# Reading a nanobody interface on a Paenibacillus DUF4183 protein

The surface this nanobody covers is made of strands, a short helical stretch and neighboring loops, and it offers aromatic rings, prolines and exposed backbone. It belongs to our target, a DUF4183 domain-containing protein from Paenibacillus.

Target sequence: MQGAPGPQGPRGEPGEVILPGVVVTPDVMRYFYTTDALVALDPPLIIPANQFTDDNGNAVSEIMEISQSGYANLYINGMMQEGRIFSVTPEALTLYSPGDVLLEGTPVILQVFQFNAQVVV

Starting nanobody: QVQLVESGGGLVQSGDSLRLSCTASGRISDLFSMGWYRQAPGKRRELVADIYSGDYKRYADSVKGRFTISRDNTKDTVYLQMNSLKPEDTAVYYCNALGPNGGGKYWGKGTQVTVSS

Predicted complex (target, then binder):
């Protein structure tokens, strides 16, 4: 007699409810630019991606794309800015703030966050 | 999230005018900019005109003096008045909007403009 095959697991049976583990991993990039002249923020100032350096001082070709699970922080002269005065795309940082000017040598630091969730079993 | 719907495209003759409109729905008061891009067959999509939340307007050199961008009082609709149209203006015209911060880049489905000589 052939040993009976082990029974097929019960169909449709989840004996227990198991909640999956979730790991959330941030991708964070920082981009650095310093103004080289006095510049108004009206008309809008467009800073192309290639004008930034990264944390290692390397030239940047593209700003990290932000999906719906990401956002950006902008610091001008060390001060965090309201999100309404800027927009970030992979191609550029655009600043628009009528009545404001940046002095020569003003550091502009862009920090971009992207959060990725992964289910682990 | 923002949805953009264009209208007003069509077939016209050289020298004619058209007016495009684009209506945004969703969180309209949060938009950083709205505007128009165009793409002709075999070419890259290019900026035509846009308008920022404080009424600053930007135009491509090829359309300056002929095209005018404007926005209605509610700021949920932008218009592109296209005067003195040329065959080289033939393209699909896409409405575009930018959210503030990393709030995204949004595109309409486009409207065809064809200018016959």
């Amino acid at each position: 007699m052939q040993g009976a095959p082990g029974p097929q697991g019960p169909r449709g049976e989840p004996g227990e409810v198991i909640l999956p583990g979730v790991v959330v991993t941030p991708d964070v990039m920082r981009y650095f630019y310093t103004t080289d002249a006095l510049v108004a923020l009206d008309p809008p100032l467009i800073i192309p991606a290639n004008q930034f350096t990264d944390d290692n001082g390397n030239a940047v070709s593209e700003i990290m794309e932000i999906s719906q699970s990401g956002y950006a922080n902008l610091y001008i002269n060390g001060m965090m800015q309201e999100g309404r005065i800027f927009s970030v795309t992979p191609e550029a940082l655009t600043l628009y703030s009528p009545g404001d000017v940046l002095l020569e040598g003003t550091p502009v630091i862009l920090q971009v966050f992207q959060f990725n969730a992964q289910v682990v079993v | 999230q923002v949805q953009l719907v264009e209208s007003g495209g069509g077939l016209v003759q050289s020298g004619d005018s058209l007016r495009l409109s684009c209506t945004a729905s969703g969180r309209i008061s949060d938009l950083f900019s709205m505007g128009w891009y165009r793409q002709a067959p075999g070419k890259r999509r290019e900026l035509v005109a846009d308008i920022y939340s404080g009424d600053y307007k930007r135009y491509a050199d090829s359309v300056k003096g002929r095209f005018t961008i404007s926005r209605d009082n509610t700021k949920d609709t932008v218009y592109l008045q296209m005067n003195s149209l040329k065959p080289e203006d033939t393209a699909v015209y896409y409405c575009n909007a930018l959210g503030p911060n990393g709030g995204g880049k949004y595109w309409g489905k486009g409207t065809q403009v064809t200018v016959s000589s």

Numbering is sequential along each chain, with no antibody scheme. At the start, the binder's CDR1 loop lies against target I85 to S87, T94 and Y96, while CDR2 covers target P43, P44 and Y96. CDR3 runs along target F86 to T89.

All structures and binding outcomes here are computational estimates, and none has been measured. Each design mutates the best binder so far, called the reference, and is compared with it.

## L to H at position 98

Problem: What happens when histidine replaces this CDR3 leucine?

Solution: The calculation strongly disfavors it. Binder L98 rests against target S87, whereas the mutant has no reliably predicted placement. A polar ring may fit poorly where the aliphatic side chain sits.

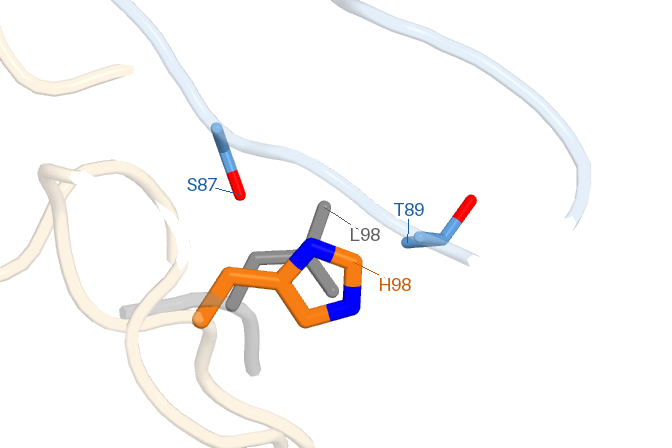
L to H at position 98 near target S87 and T89, with the old side chain gray, the new one orange and target residues blue. Each close-up shows one of several predicted models, with close polar atoms joined by dashes; some don't hold up in repeat predictions, and the text doesn't count them.

## N to G at position 101

Problem: How does CDR3 fare without this asparagine side chain?

Solution: The mutation is favored and becomes the reference. Binder N101 packs against target A72 and F86 and hydrogen-bonds to the A72 backbone. Glycine gives up those contacts but keeps the backbone-to-backbone hydrogen bonds with target G83, F86 and V88. The main chain seems to be what matters, and glycine may let it settle more easily.

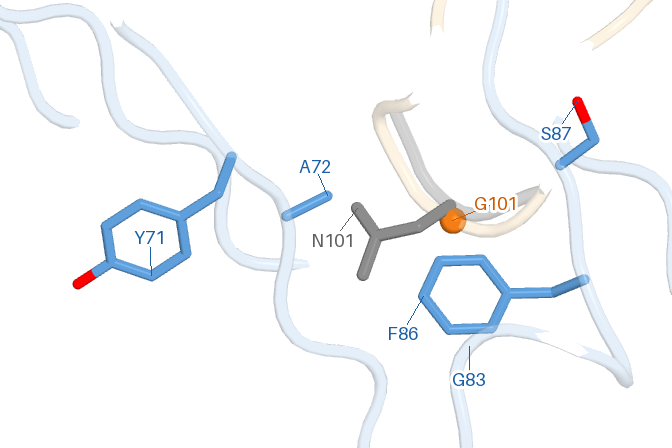
N to G at position 101, beside target A72, G83 and F86.

## G to T at position 102

Problem: What does a small, branched side chain do at the next CDR3 position?

Solution: It is disfavored. Binder G102 only grazes target I66 and A72. Threonine packs against both and target Y71, but binder L98 loses its contact with target S87, suggesting that filling this space disturbs the loop.

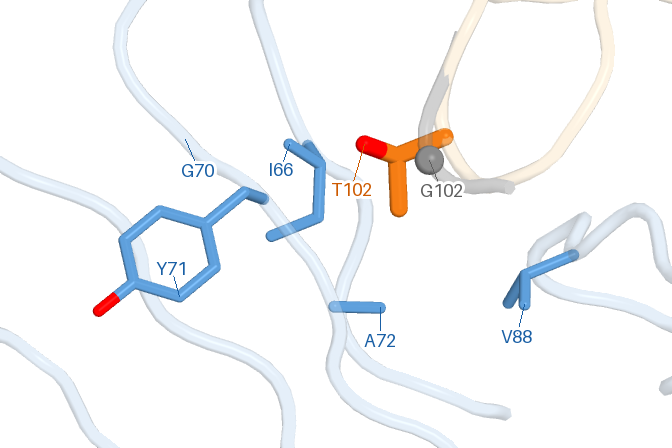
G to T at position 102, with target I66, Y71 and A72.

## G to Y at position 102

Problem: And if the same glycine becomes tyrosine?

Solution: The calculation disfavors this too. The ring reaches target I66, A72, V88 and V112, and the residue hydrogen-bonds to the target M64 backbone. Again binder L98 leaves target S87, so a local gain may carry a cost elsewhere.

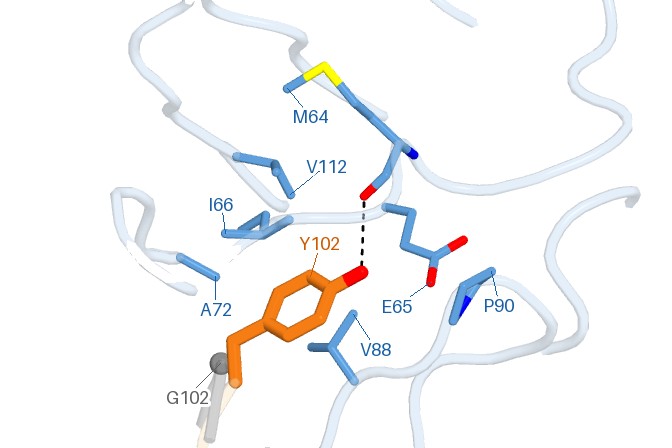
G to Y at position 102, among target M64, I66, A72 and V112.

## L to M at position 98, G to D at position 101

Problem: How does CDR3 respond to methionine and aspartate together?

Solution: The pair is disfavored, and the binder shifts. Its M98 only skims target S87 and T89, where leucine packs in the reference. Binder D101 loses glycine's backbone bonds, and binder K105 loses its salt bridge to target E91. New contacts with target G83, R84 and Y96 apparently do not compensate, though neither mutation can be blamed alone.

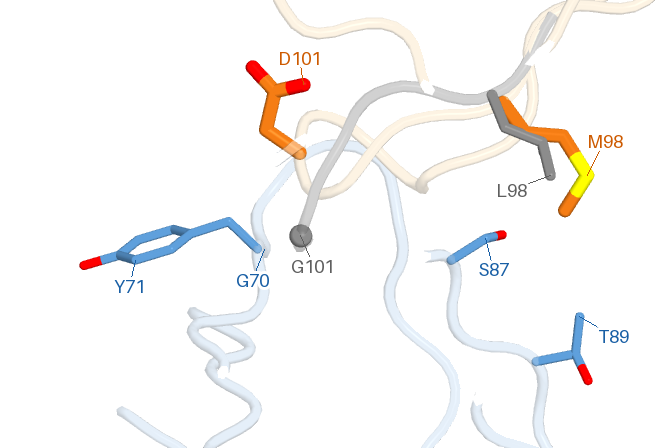
L to M at position 98 and G to D at position 101 near target G70, Y71, S87 and T89, with the old binder laid onto the new pose.

## Y to F at position 52, G to I at position 54, L to V at position 98

Problem: What follows from a more hydrophobic CDR2 and a shorter CDR3 side chain?

Solution: This design is strongly disfavored, with no dependable model of the complex. In the reference, binder Y52 lies against target P44 and Y96, binder G54 bonds through its backbone to that Y96, and binder L98 meets target S87 and T89. Any of these could be upset.

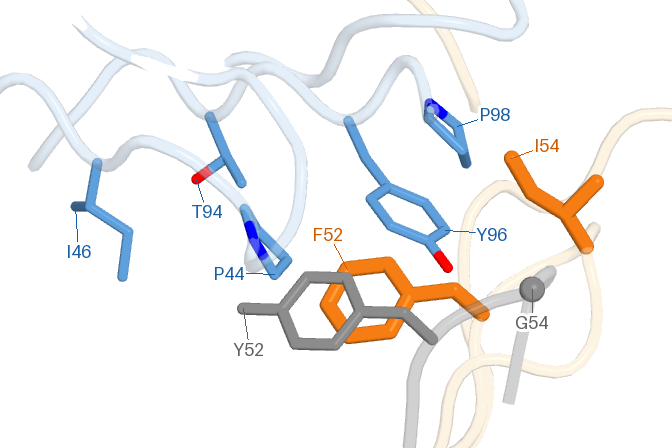
Y to F at position 52 and G to I at position 54, near target P44 and Y96.

## L to N at position 98

Problem: Can asparagine, similar in size but polar, stand in for this leucine?

Solution: The calculation disfavors the exchange. Packing against target S87 and T89 fades to a light touch. Although both are polar residues, their carbon atoms seem better served by leucine.

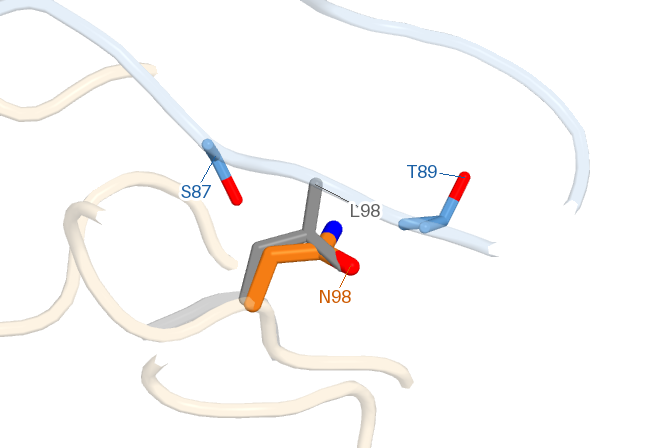
L to N at position 98, facing target S87 and T89.

## F to Q at position 32

Problem: What if this CDR1 ring becomes a flexible amide?

Solution: The design is heavily disfavored. Binder F32 spans target I85, F86, S87, T94 and Y96, while the glutamine version cannot be placed with confidence. The broad nonpolar ring probably anchors the loop.

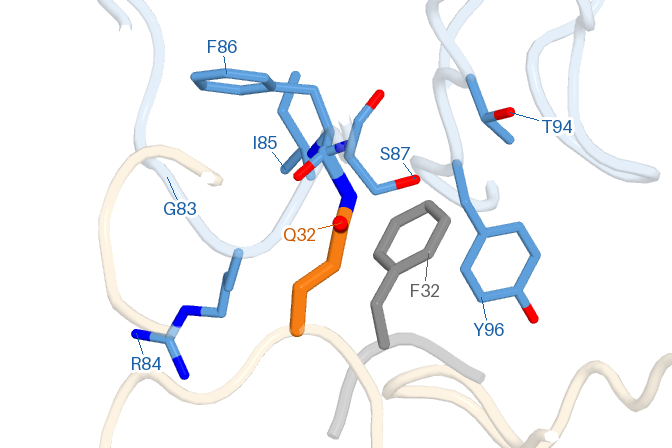
F to Q at position 32, with target I85, F86, S87 and Y96.

## F to L at position 32, G to Q at position 101, G to N at position 102

Problem: How does leucine in CDR1 combine with two amides in CDR3?

Solution: The combination is disfavored. Binder L32 retains only target F86 and S87. Binder Q101 keeps the backbone pairing and adds a bond to the target A72 backbone, while binder N102 bonds to that of target G70. The salt bridge to target E91 disappears. Reduced CDR1 coverage may contribute, but the effects are entangled.

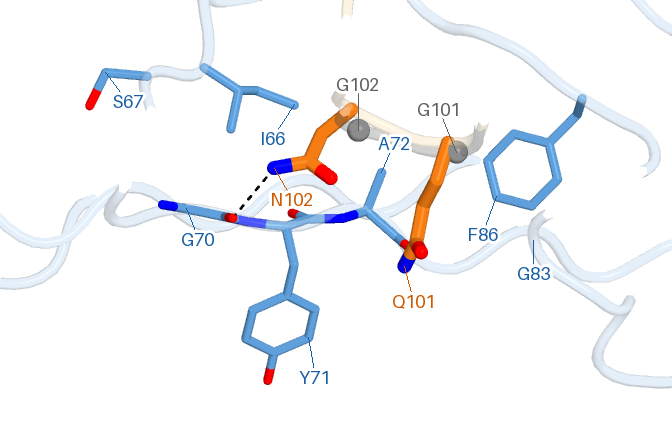
G to Q at position 101 and G to N at position 102, near target G70, A72 and F86.

## Y to D at position 52

Problem: What does aspartate do in place of this CDR2 tyrosine?

Solution: It is strongly disfavored by the calculation, and no trustworthy pose emerges. Tyrosine covers target P44 and Y96, and a short, charged group is probably a poor partner for those rings.

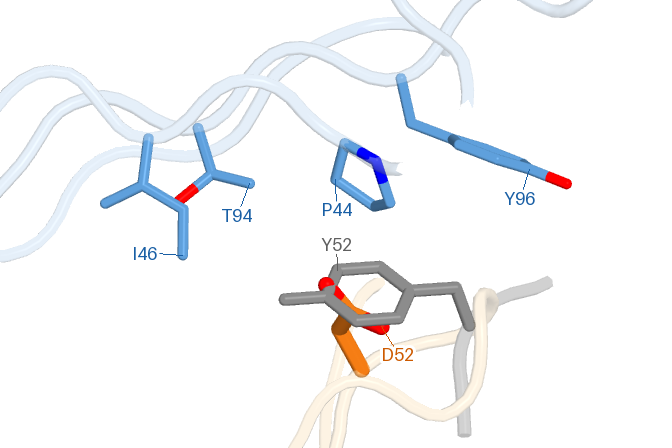
Y to D at position 52, beside target P44 and Y96.

## Y to F at position 52, K to E at position 105

Problem: Suppose CDR2 loses a hydroxyl while CDR3 reverses a charge?

Solution: The calculation favors the pair, and both enter the reference. Binder F52 still covers target P44 and Y96, so the hydroxyl appears dispensable. Binder E105 still rests on target T89, but trades the salt bridge with target E91 for a like-charge approach. These contacts do not explain the gain.

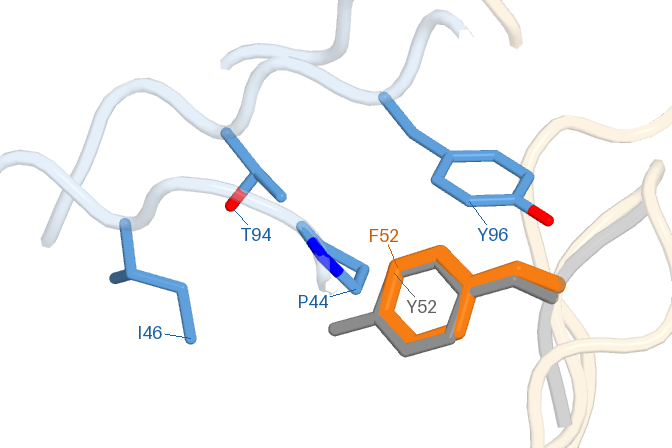
Y to F at position 52, with target P44, I46, T94 and Y96.

## S to T at position 53, G to E at position 101, G to L at position 102

Problem: How do larger side chains fare at one CDR2 and two CDR3 positions?

Solution: They are strongly disfavored. Binder T53, like serine, hardly reaches target Y96. Binder L102 gains packing around target I66 and A72, but binder E101 loses the backbone bond to target G83, and binder Q1 its hydrogen bond to target Q68. Replacing both glycines may strain CDR3.

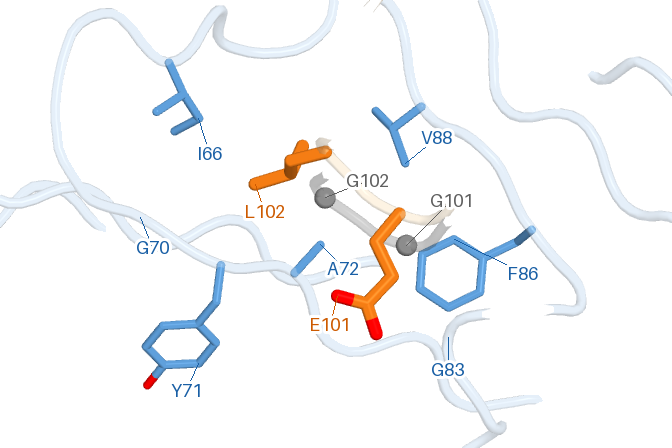
G to E at position 101 and G to L at position 102, among target I66, A72, G83 and F86.

## D to G at position 55, K to I at position 57

Problem: What comes of removing two charges from CDR2?

Solution: The calculation is essentially indifferent, and the reference stays. Binder position 55 only brushes target Y96 either way, and position 57 has no lasting contact. Binder F52 gains target T94 while binder Q1 loses its bond to target Q68. Both mutated sites appear peripheral.

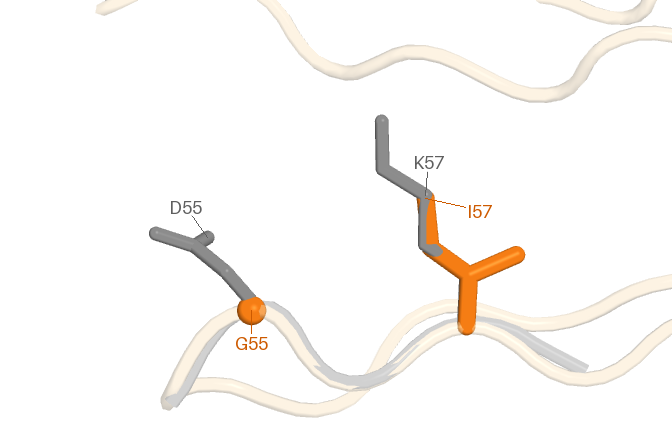
D to G at position 55 and K to I at position 57, with no target residue near enough to draw.

## F to V at position 52, G to V at position 54

Problem: How does CDR2 take to two valines?

Solution: This design is disfavored. Binder V52 still meets target P44 and Y96, but V54 loses glycine's backbone bond to that tyrosine. Binder S53 and D55 engage it instead, and the bond to target Q68 goes. The missing ring, the missing glycine or both could be responsible.

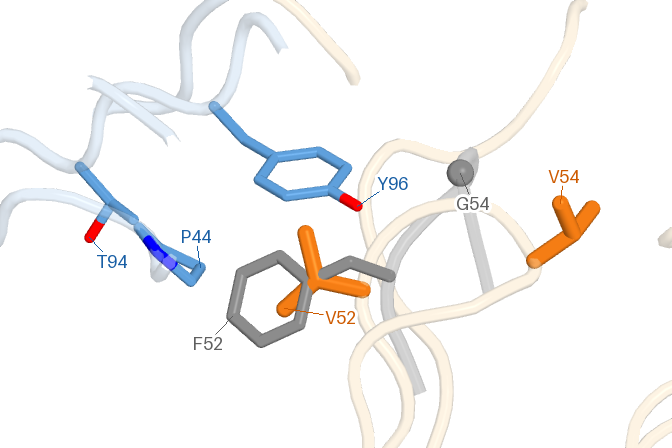
F to V at position 52 and G to V at position 54, near target P44, T94 and Y96.

## F to R at position 32, P to S at position 100

Problem: What if CDR1 gains a positive charge and CDR3 gives up a proline?

Solution: The calculation heavily disfavors the pair and finds no convincing placement. Binder P100 only skims target G83, R84 and F86, whereas binder F32 packs broadly. Given the glutamine result, losing the ring is the likelier cause, though proline's rigidity may also matter.

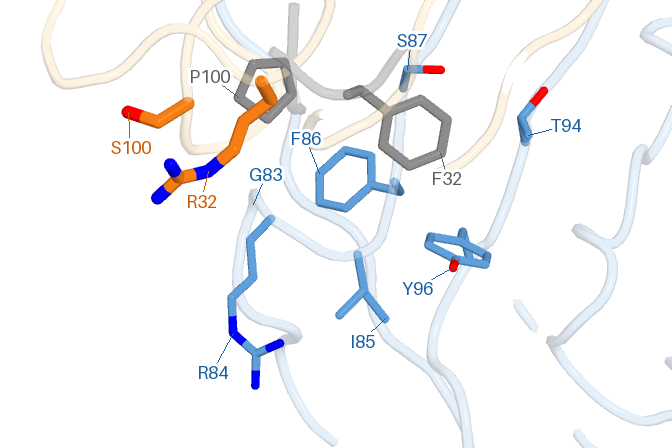
F to R at position 32 and P to S at position 100, with target G83 to S87 and Y96.

## F to Y at position 52, S to I at position 53

Problem: What happens when tyrosine returns to CDR2 beside an isoleucine?

Solution: The result is disfavored. Binder Y52 keeps target P44 and Y96 and adds T94, binder I53 closes onto target Y96, and binder L98 gains target T89. The added packing leaves the outcome unexplained.

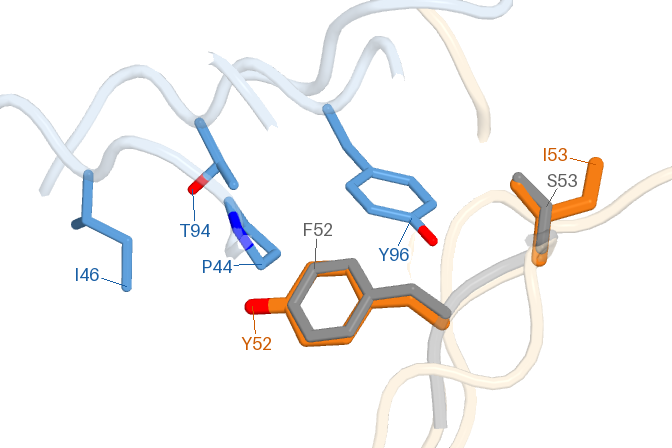
F to Y at position 52 and S to I at position 53, beside target P44, T94 and Y96.

## F to H at position 32, F to W at position 52

Problem: Can other rings replace these CDR1 and CDR2 phenylalanines?

Solution: Together they are strongly disfavored. Binder H32 hydrogen-bonds to target S87 and the R84 and F86 backbones, but no longer covers I85, T94 or Y96. Binder W52 leaves target P44 and Y96 for T94. The polar bonds seem not to repay the lost packing.

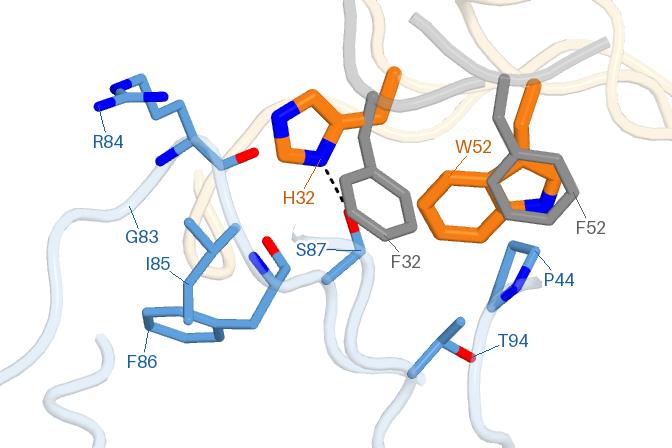
F to H at position 32 and F to W at position 52, with target P44, R84, F86 and T94.

## S to W at position 53, K to I at position 57, G to L at position 99

Problem: What do three hydrophobic residues do across CDR2 and CDR3?

Solution: The calculation favors them, and all three join the reference. Where serine scarcely meets target Y96, binder W53 packs against target Y96 and P98 and hydrogen-bonds to the R84 backbone. Binder I57 makes no steady contact, and binder L99 keeps glycine's backbone bond to target S87. Binder F32 gains target R84, while the bond to target Q68 is lost. Tryptophan is a plausible contributor, but no design isolates it.

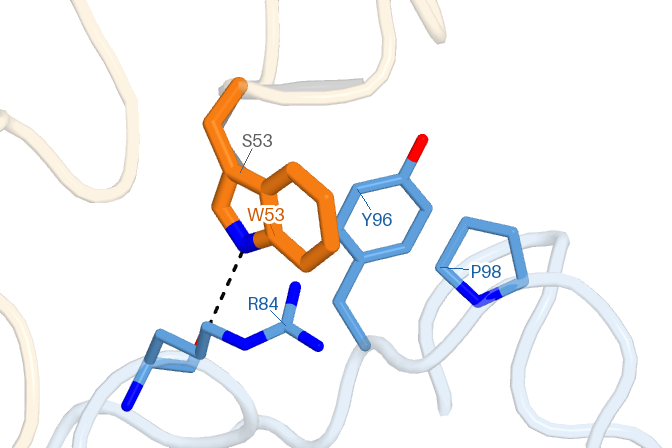
S to W at position 53, with target R84, Y96 and P98.

## What the target asks of a binder

This last reference is the best design overall, strongly favored over the start and with a confidently predicted interface. It carries the new residues F52, W53, I57, L99, G101 and E105.

Final nanobody: QVQLVESGGGLVQSGDSLRLSCTASGRISDLFSMGWYRQAPGKRRELVADIFWGDYIRYADSVKGRFTISRDNTKDTVYLQMNSLKPEDTAVYYCNALLPGGGGEYWGKGTQVTVSS

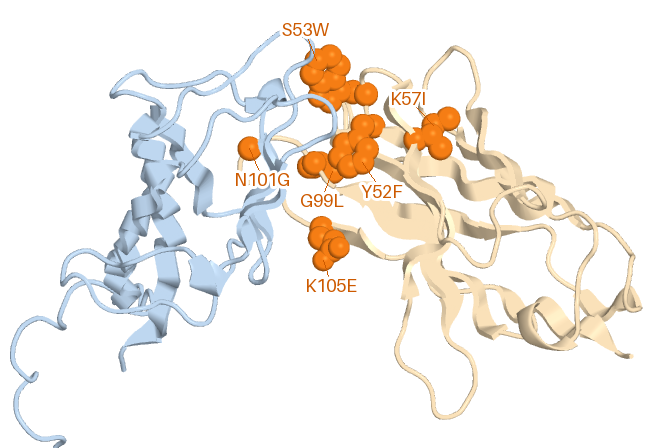
The whole final complex, with the target pale blue, the binder pale orange and side chains that differ from the start as orange spheres.

The predictions favor aromatic cover around target Y96. Binder F32 spans the patch from target R84 to S87, binder F52 and Y56 lie against target P44 and Y96, and binder W53 extends toward target P98. Binder G54 adds a backbone bond to target Y96.

Along the target strand from F86 to T89, they favor leucine at binder position 98, backbone hydrogen bonds from positions 99 and 101, and glycine at 101 and 102. A salt bridge to target E91 appears optional.

The calculation disfavors designs with polar replacements at binder positions 32 and 98, aspartate at 52, or side chains in place of the glycines at 54, 101 and 102, although several of these appear only in combination. On this surface, added contacts tend not to improve predicted binding when they displace the ring packing or the backbone pairing.